The target is an EF-hand domain-containing protein from Neobacillus.

Target sequence: MIENNVLGFHKVCVYSLKMKPKEFVFIFAKNEQEANQFYKKTFQQMPMNCHEYYLDFKFTRGDGVISFREMRKEFESFPAIAGYFRR

Starting binder sequence: MSELSEERLEEIERIAREMMEELKEVFGNADESSIREIVREERRKFERLVRKLRRRGFSEEEIRELRRLFRLIVRTALMFYFGMDDDELEELLQ

A model of the two together, with the target as the first chain:
């Protein structure tokens, strides 16, 4: 499926890029290609995989709860690193 | 190619958020051995919802967006609640 955006849903989305078997970086980008290119520029190597994640997922940050969509509003430019996740 | 309705797309977003909240509850007490069956059951429930939405006049493009969101939601839940990479469950997410 090549459809990346539908009626203003996803101008900037969130992507998980696998750095190591249990380490991931989340990147805000317009599409998978931009996320991969940003990763390669930033880390000087290719990620193991890249998948879009649910923008409205809520997770704990500090003593509160925030979604990627809400976090995205805190950024002035894209692409950008949203955060890291280690399993 | 079908037209997209802003009203129906907003309903799709609401449905997606509800699906995510349900998955939080379902996965909150599940063990790892139950994950595959839970995903299969959620897929069956999702397909029933798709049929209902088609009867209500949702276009195939609108349904495709809901399917995309369903896959994102399950992928996200598996990662954050179980630390599972969805590569091994990709067939179930198709």

All structures and binding outcomes described here are computed, and none has been measured.

In the first round, the predicted grip of the K24Y variant on the target loosens. K24, in the binder's first helix, only grazes target K58, whereas the tyrosine lies against target F57. An added aromatic contact might seem favorable, and the contacts do not explain the loss.

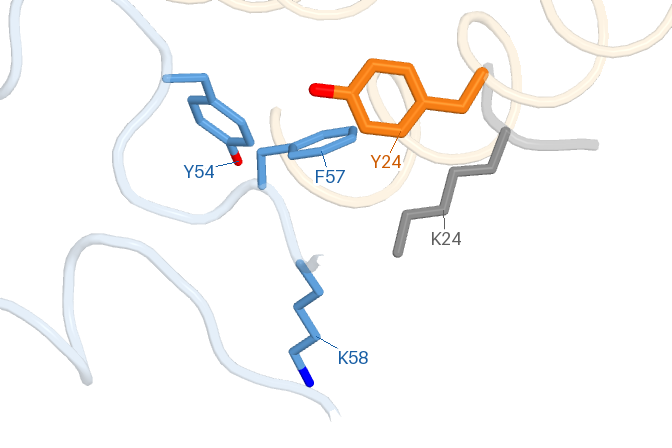
K24Y near target Y54, F57 and K58, with the old side chain gray, the new one orange and target residues blue. In every panel, a dashed line is a polar contact in that particular model; only those that persist from model to model count as bonds in the text.

Consider next R75K, which greatly worsens predicted binding. In helix 3, R75 rests against target H51 and Y53 and hydrogen-bonds to the backbone of E52. Lysine keeps that bond and Y53 but loses H51, and the binder moves. Positive charge alone appears insufficient, perhaps because arginine's flat guanidinium group suits the neighboring rings.

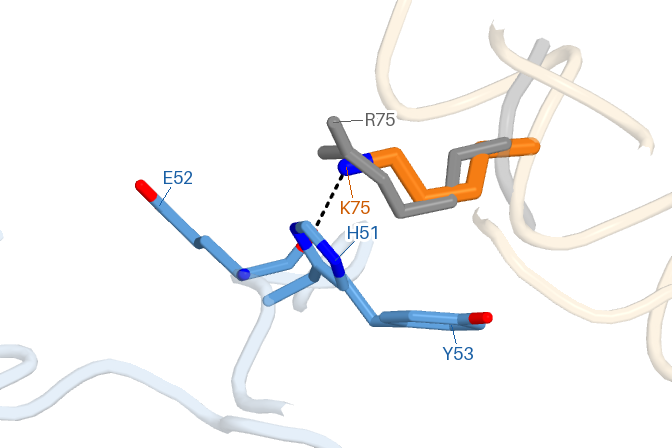
R75K with target H51, E52 and Y53.

Summary for T76I: a large predicted setback. T76, also in helix 3, touches target Y53 and F57 and hydrogen-bonds to the backbone of Y54. With isoleucine, no reliable bound arrangement emerges. The larger side chain has no hydroxyl, so it probably both forfeits the bond and crowds the site.

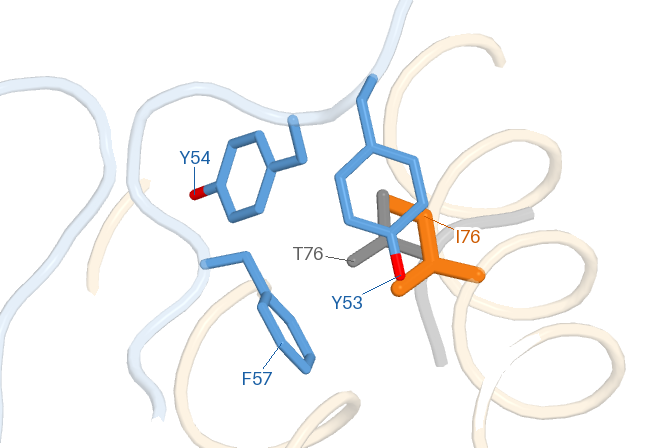
T76I with target Y53, Y54 and F57.

The modelled grip of the G83S variant tightens, and it becomes the parent. G83, in the loop after helix 3, hardly reaches target R87, while serine makes a backbone hydrogen bond to it. Binder E13 gains a salt bridge to target R69, and binder D86 meets target K18 as binder D85 loses its bridge there. Serine may steady the loop by being less flexible than glycine.

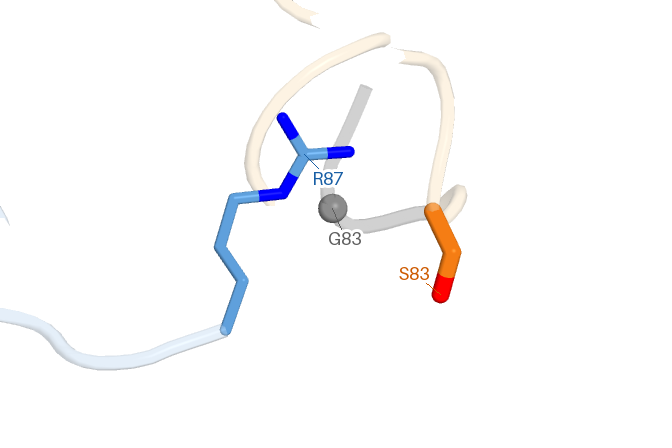
G83S with target R87.

The next round brings R17V, which is predicted to worsen binding. R17, in helix 1, forms a salt bridge with target D56 and a backbone hydrogen bond with target Y54. Valine merely brushes Y54, and binder A16 and T76 no longer nestle against that residue. A short, uncharged side chain seems ill suited to this acidic neighbor.

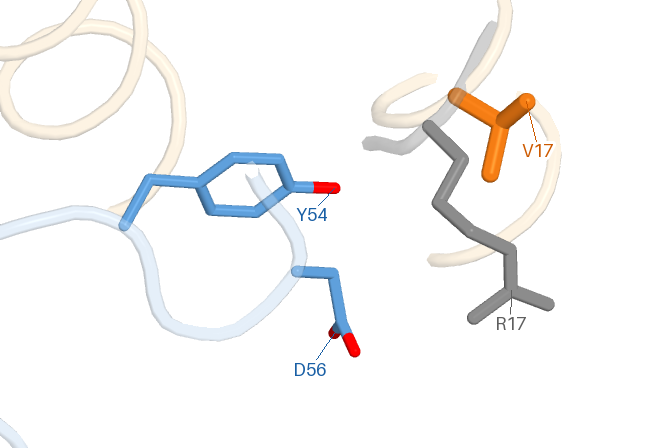
R17V with target Y54 and D56.

For S83L, the computed result is a setback. Leucine trades the backbone hydrogen bond to target R87 for nonpolar contact with target F85 and R87. The binder repositions, and its R75 loses the bond to target E52. The greasy bulk may be accommodated only at the expense of better interactions.

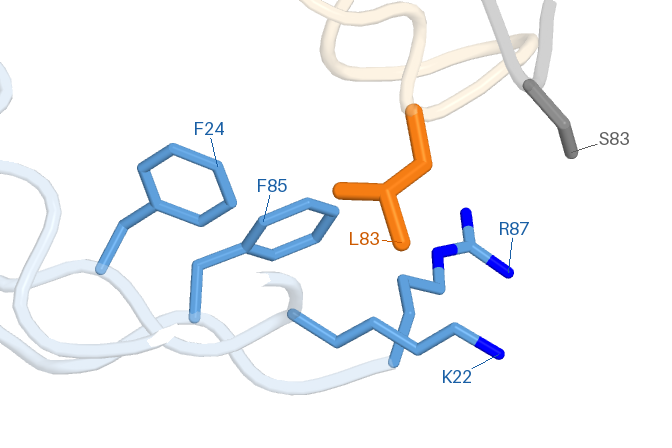
S83L with target K22, F24, F85 and R87.

With M20Q, the predicted grip loosens. M20, in helix 1, spans target Y54 and F57, but glutamine retains only Y54. Binder A16, R17 and T76 also give up contacts with Y54. A polar amide is probably a poorer filler between these rings than methionine.

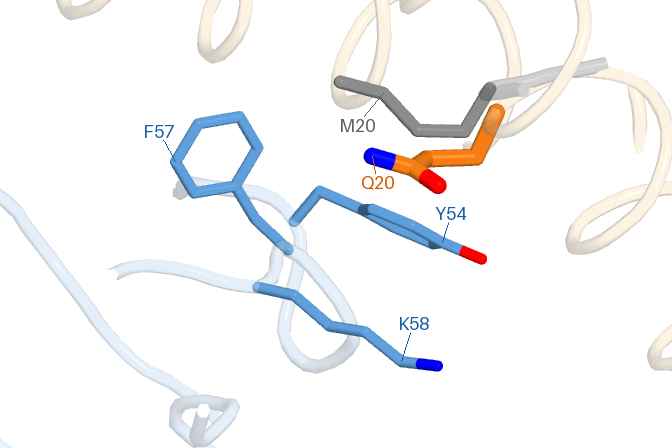
M20Q with target Y54, F57 and K58.

Consider E90K, which leaves predicted binding about where it was. E90, in helix 4, leans on target H51, while lysine finds no lasting partner. The binder settles differently, exchanging several other contacts. The charge at this position appears to matter little, and the parent is kept.

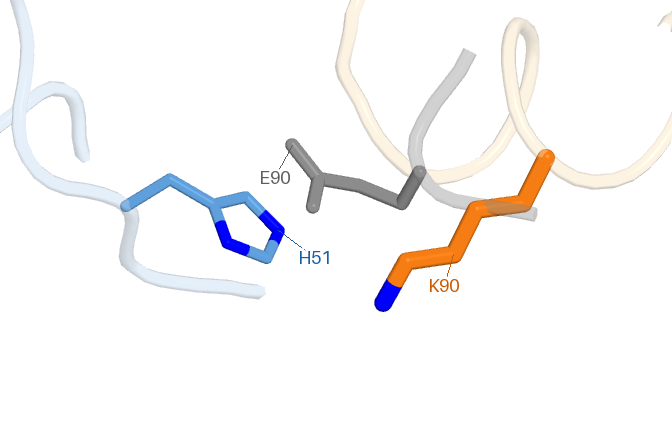
E90K with target H51.

Summary for D87G: a large setback in the model. D87, in helix 4, only skims target K18 and N49, and glycine makes no stable contact. Yet the binder shifts, its R75 parting from target E52 and Y53 and its M79 from target F24. Glycine may destabilize the start of the helix, besides removing a negative charge near K18.

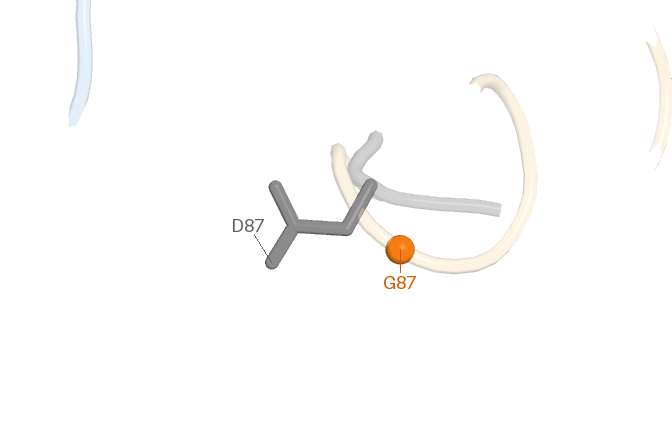
D87G, with the old binder laid onto the new pose and no target residue close enough to draw.

The expected grip of the D86N variant loosens. In helix 4, D86 forms a salt bridge with target K18, hydrogen-bonds to N49 and touches F24. Asparagine instead meets target H51 and bonds to Y53 as the binder is displaced. Since the side chains are similar in shape, the lost charge is the likely cause.

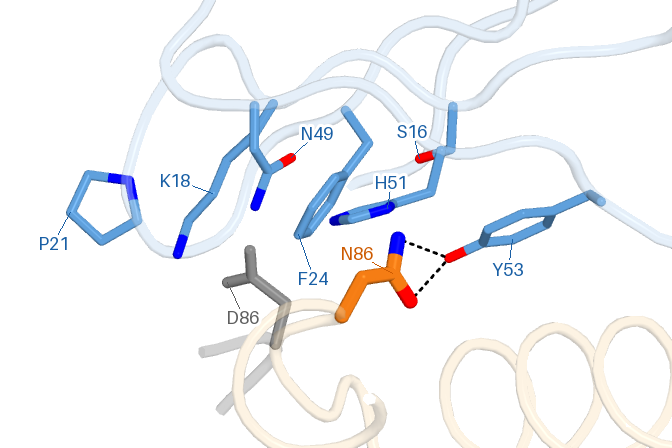
D86N with target K18, F24, N49, H51 and Y53.

Next comes S83N, which is predicted to leave binding essentially unchanged. Asparagine preserves the backbone hydrogen bond to target R87 and adds further bonding to it, without evident benefit. Serine stays in the parent. Together with the glycine and leucine results, this suggests that the loop prefers a small polar side chain here.

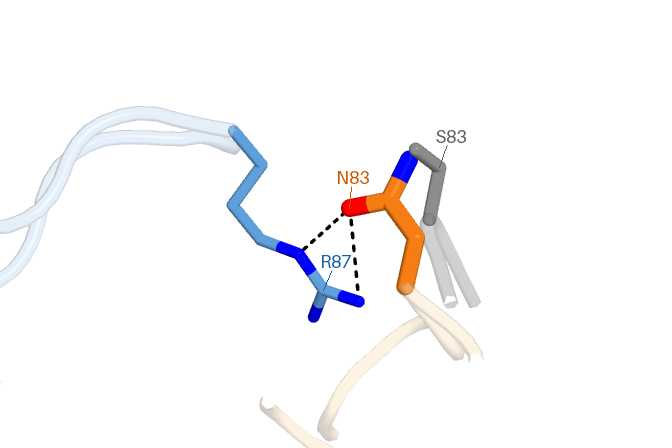
S83N with target R87.

In computed terms, M79L is a neutral change. M79, in helix 3, lies among target F24, Y53 and F85, whereas leucine sits against H51 and Y53. In the altered arrangement, binder R68 loses its salt bridge to target E52, but binder K24 gains contacts with target F57 and K58. Such exchanges may roughly cancel, and methionine is retained.

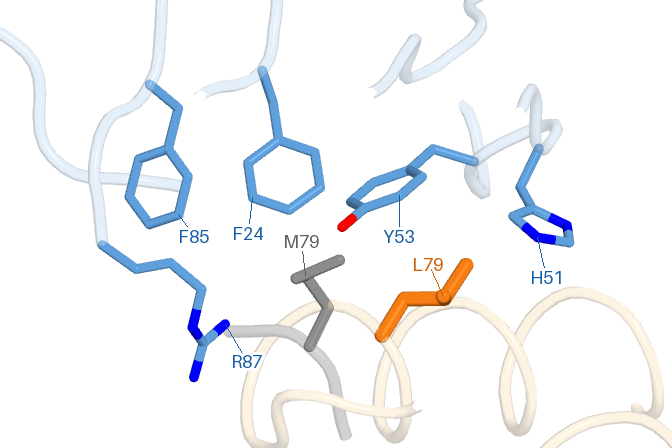
M79L with target F24, H51, Y53, F85 and R87.

The predicted grip of the L9Q variant neither tightens nor loosens. L9, in helix 1, has only a glancing contact with target H10, and glutamine has no persistent one. The position seems peripheral to the interface, and the parent stands.

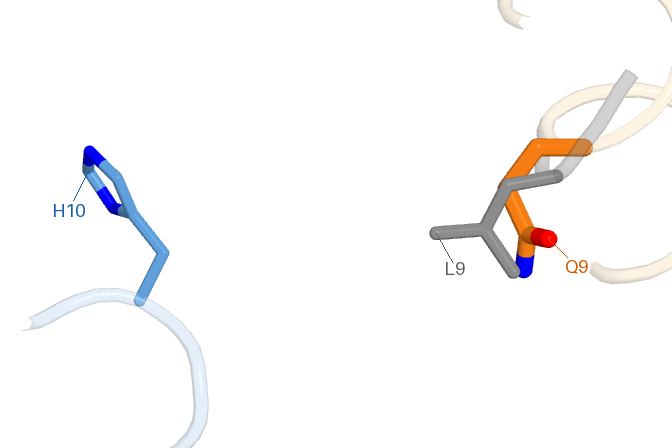
L9Q with target H10.

Consider F80L, which sharply worsens predicted binding. F80, in helix 3, sits in a cluster of target aromatics: F26, Y53, F57 and F85. Leucine keeps only F57 from this group and picks up F59, while binder R17 loses contacts with target Y54 and D56. The shorter side chain probably cannot fill the space the ring occupies.

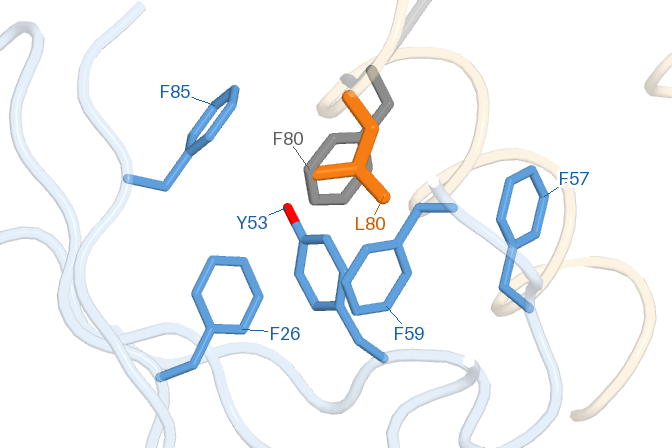
F80L with target F26, Y53, F57, F59 and F85.

Summary for L89I: a predicted improvement, carried forward with G83S as the new parent. Neither leucine nor isoleucine at this helix 4 position holds a steady contact with the target, and the salt bridge from binder E13 to target R69 disappears. The contacts do not account for the gain, though altered packing within the binder could.

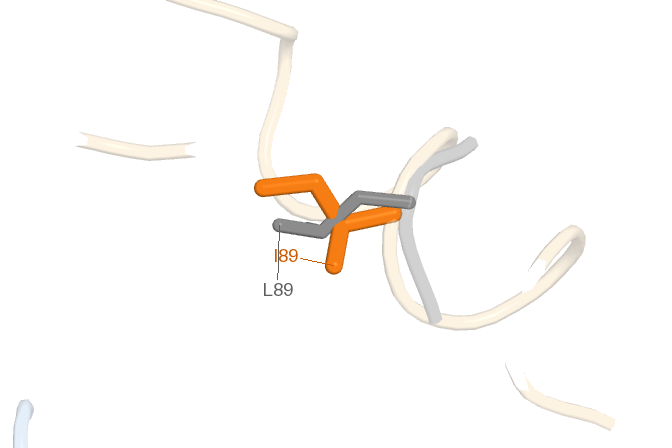
L89I, with no target residue close enough to draw.

With R75Q, the modelled grip loosens greatly. Glutamine scarcely reaches target E52, giving up arginine's backbone bond there and its contacts with H51 and Y53. The binder moves, and its F80 leaves target F26, Y53 and F85. As with lysine, the result suggests that arginine's reach and shape help hold helix 3 in place.

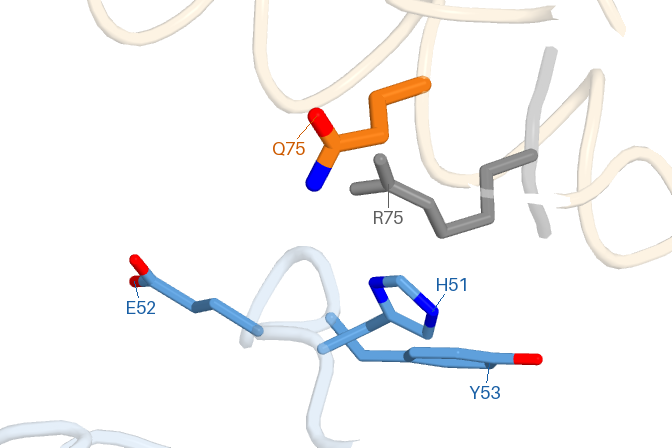
R75Q with target H51, E52 and Y53.

F80L returns on the parent carrying I89, and again greatly worsens predicted binding. This time leucine touches only target F59, losing all of phenylalanine's aromatic partners. New contacts from binder K24 and I73 to target F57 do not make up for it.

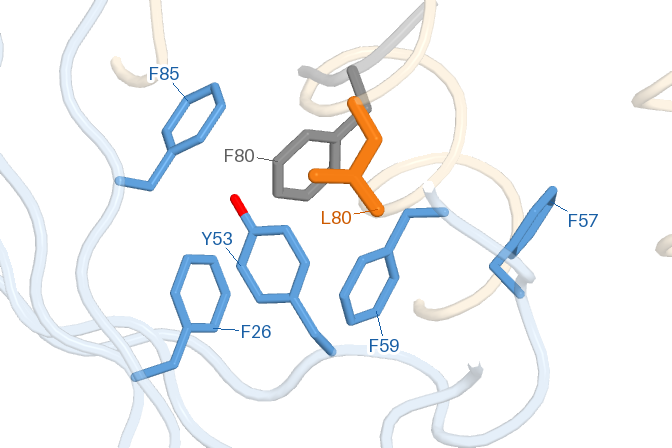
F80L with target F26, Y53, F57, F59 and F85.

Summary for F80M: a predicted setback. Methionine maintains contact with target F26, F57 and F85 but loses Y53, and binder R17 gains a salt bridge to target D56. The penalty is milder than with leucine, probably because the longer, flexible chain covers more of the cluster, though still less well than a ring.

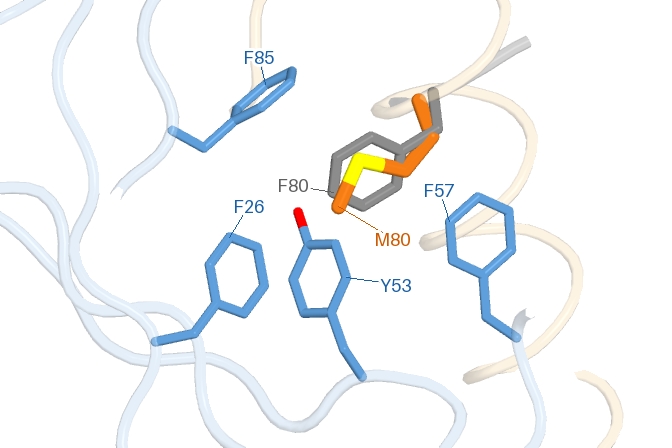
F80M with target F26, Y53, F57 and F85.

The best design overall carries G83S and L89I. It is predicted to bind far better than the starting design, with a confidently modelled interface.

Final binder sequence: MSELSEERLEEIERIAREMMEELKEVFGNADESSIREIVREERRKFERLVRKLRRRGFSEEEIRELRRLFRLIVRTALMFYFSMDDDEIEELLQ

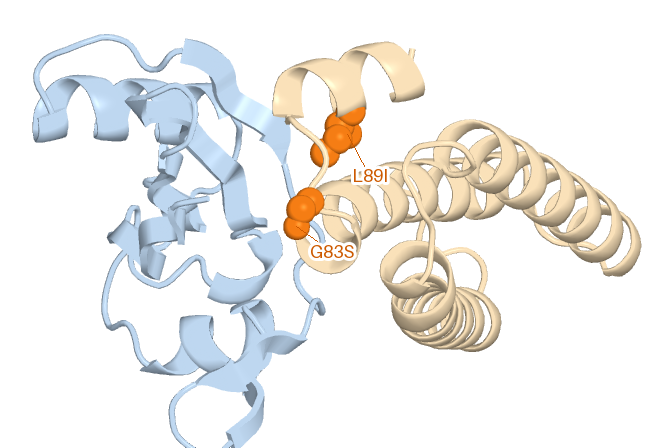
The final complex, with the target pale blue, the binder pale orange and the side chains that differ from the start as orange spheres.

The predictions favor a binder that covers the target's aromatic surface and anchors itself to the exposed backbone beside it. Helix 3 carries most of this interface. It does best with phenylalanine at 80 among target F26, Y53, F57 and F85, threonine at 76 bonding to the backbone of target Y54, and arginine at 75 bonding to the backbone of target E52. Position 79 accepts methionine or leucine. Helix 1 contributes hydrophobic M20 against target Y54 and F57, and R17 near target Y54 and D56.

At the other end of the interface, the predictions favor aspartates at binder 86 and 87 facing target K18, a small polar residue at 83 in the loop near target R87, and isoleucine over leucine at 89. Binder positions 9 and 90 tolerate the replacements tried. The models disfavor losing the ring at 80, the hydroxyl at 76 or the arginines at 17 and 75, as well as making 20 polar, neutralizing 86 or placing glycine at 87. Bulky residues at 24 and 83 also lower predicted binding, even though they add contacts with the target.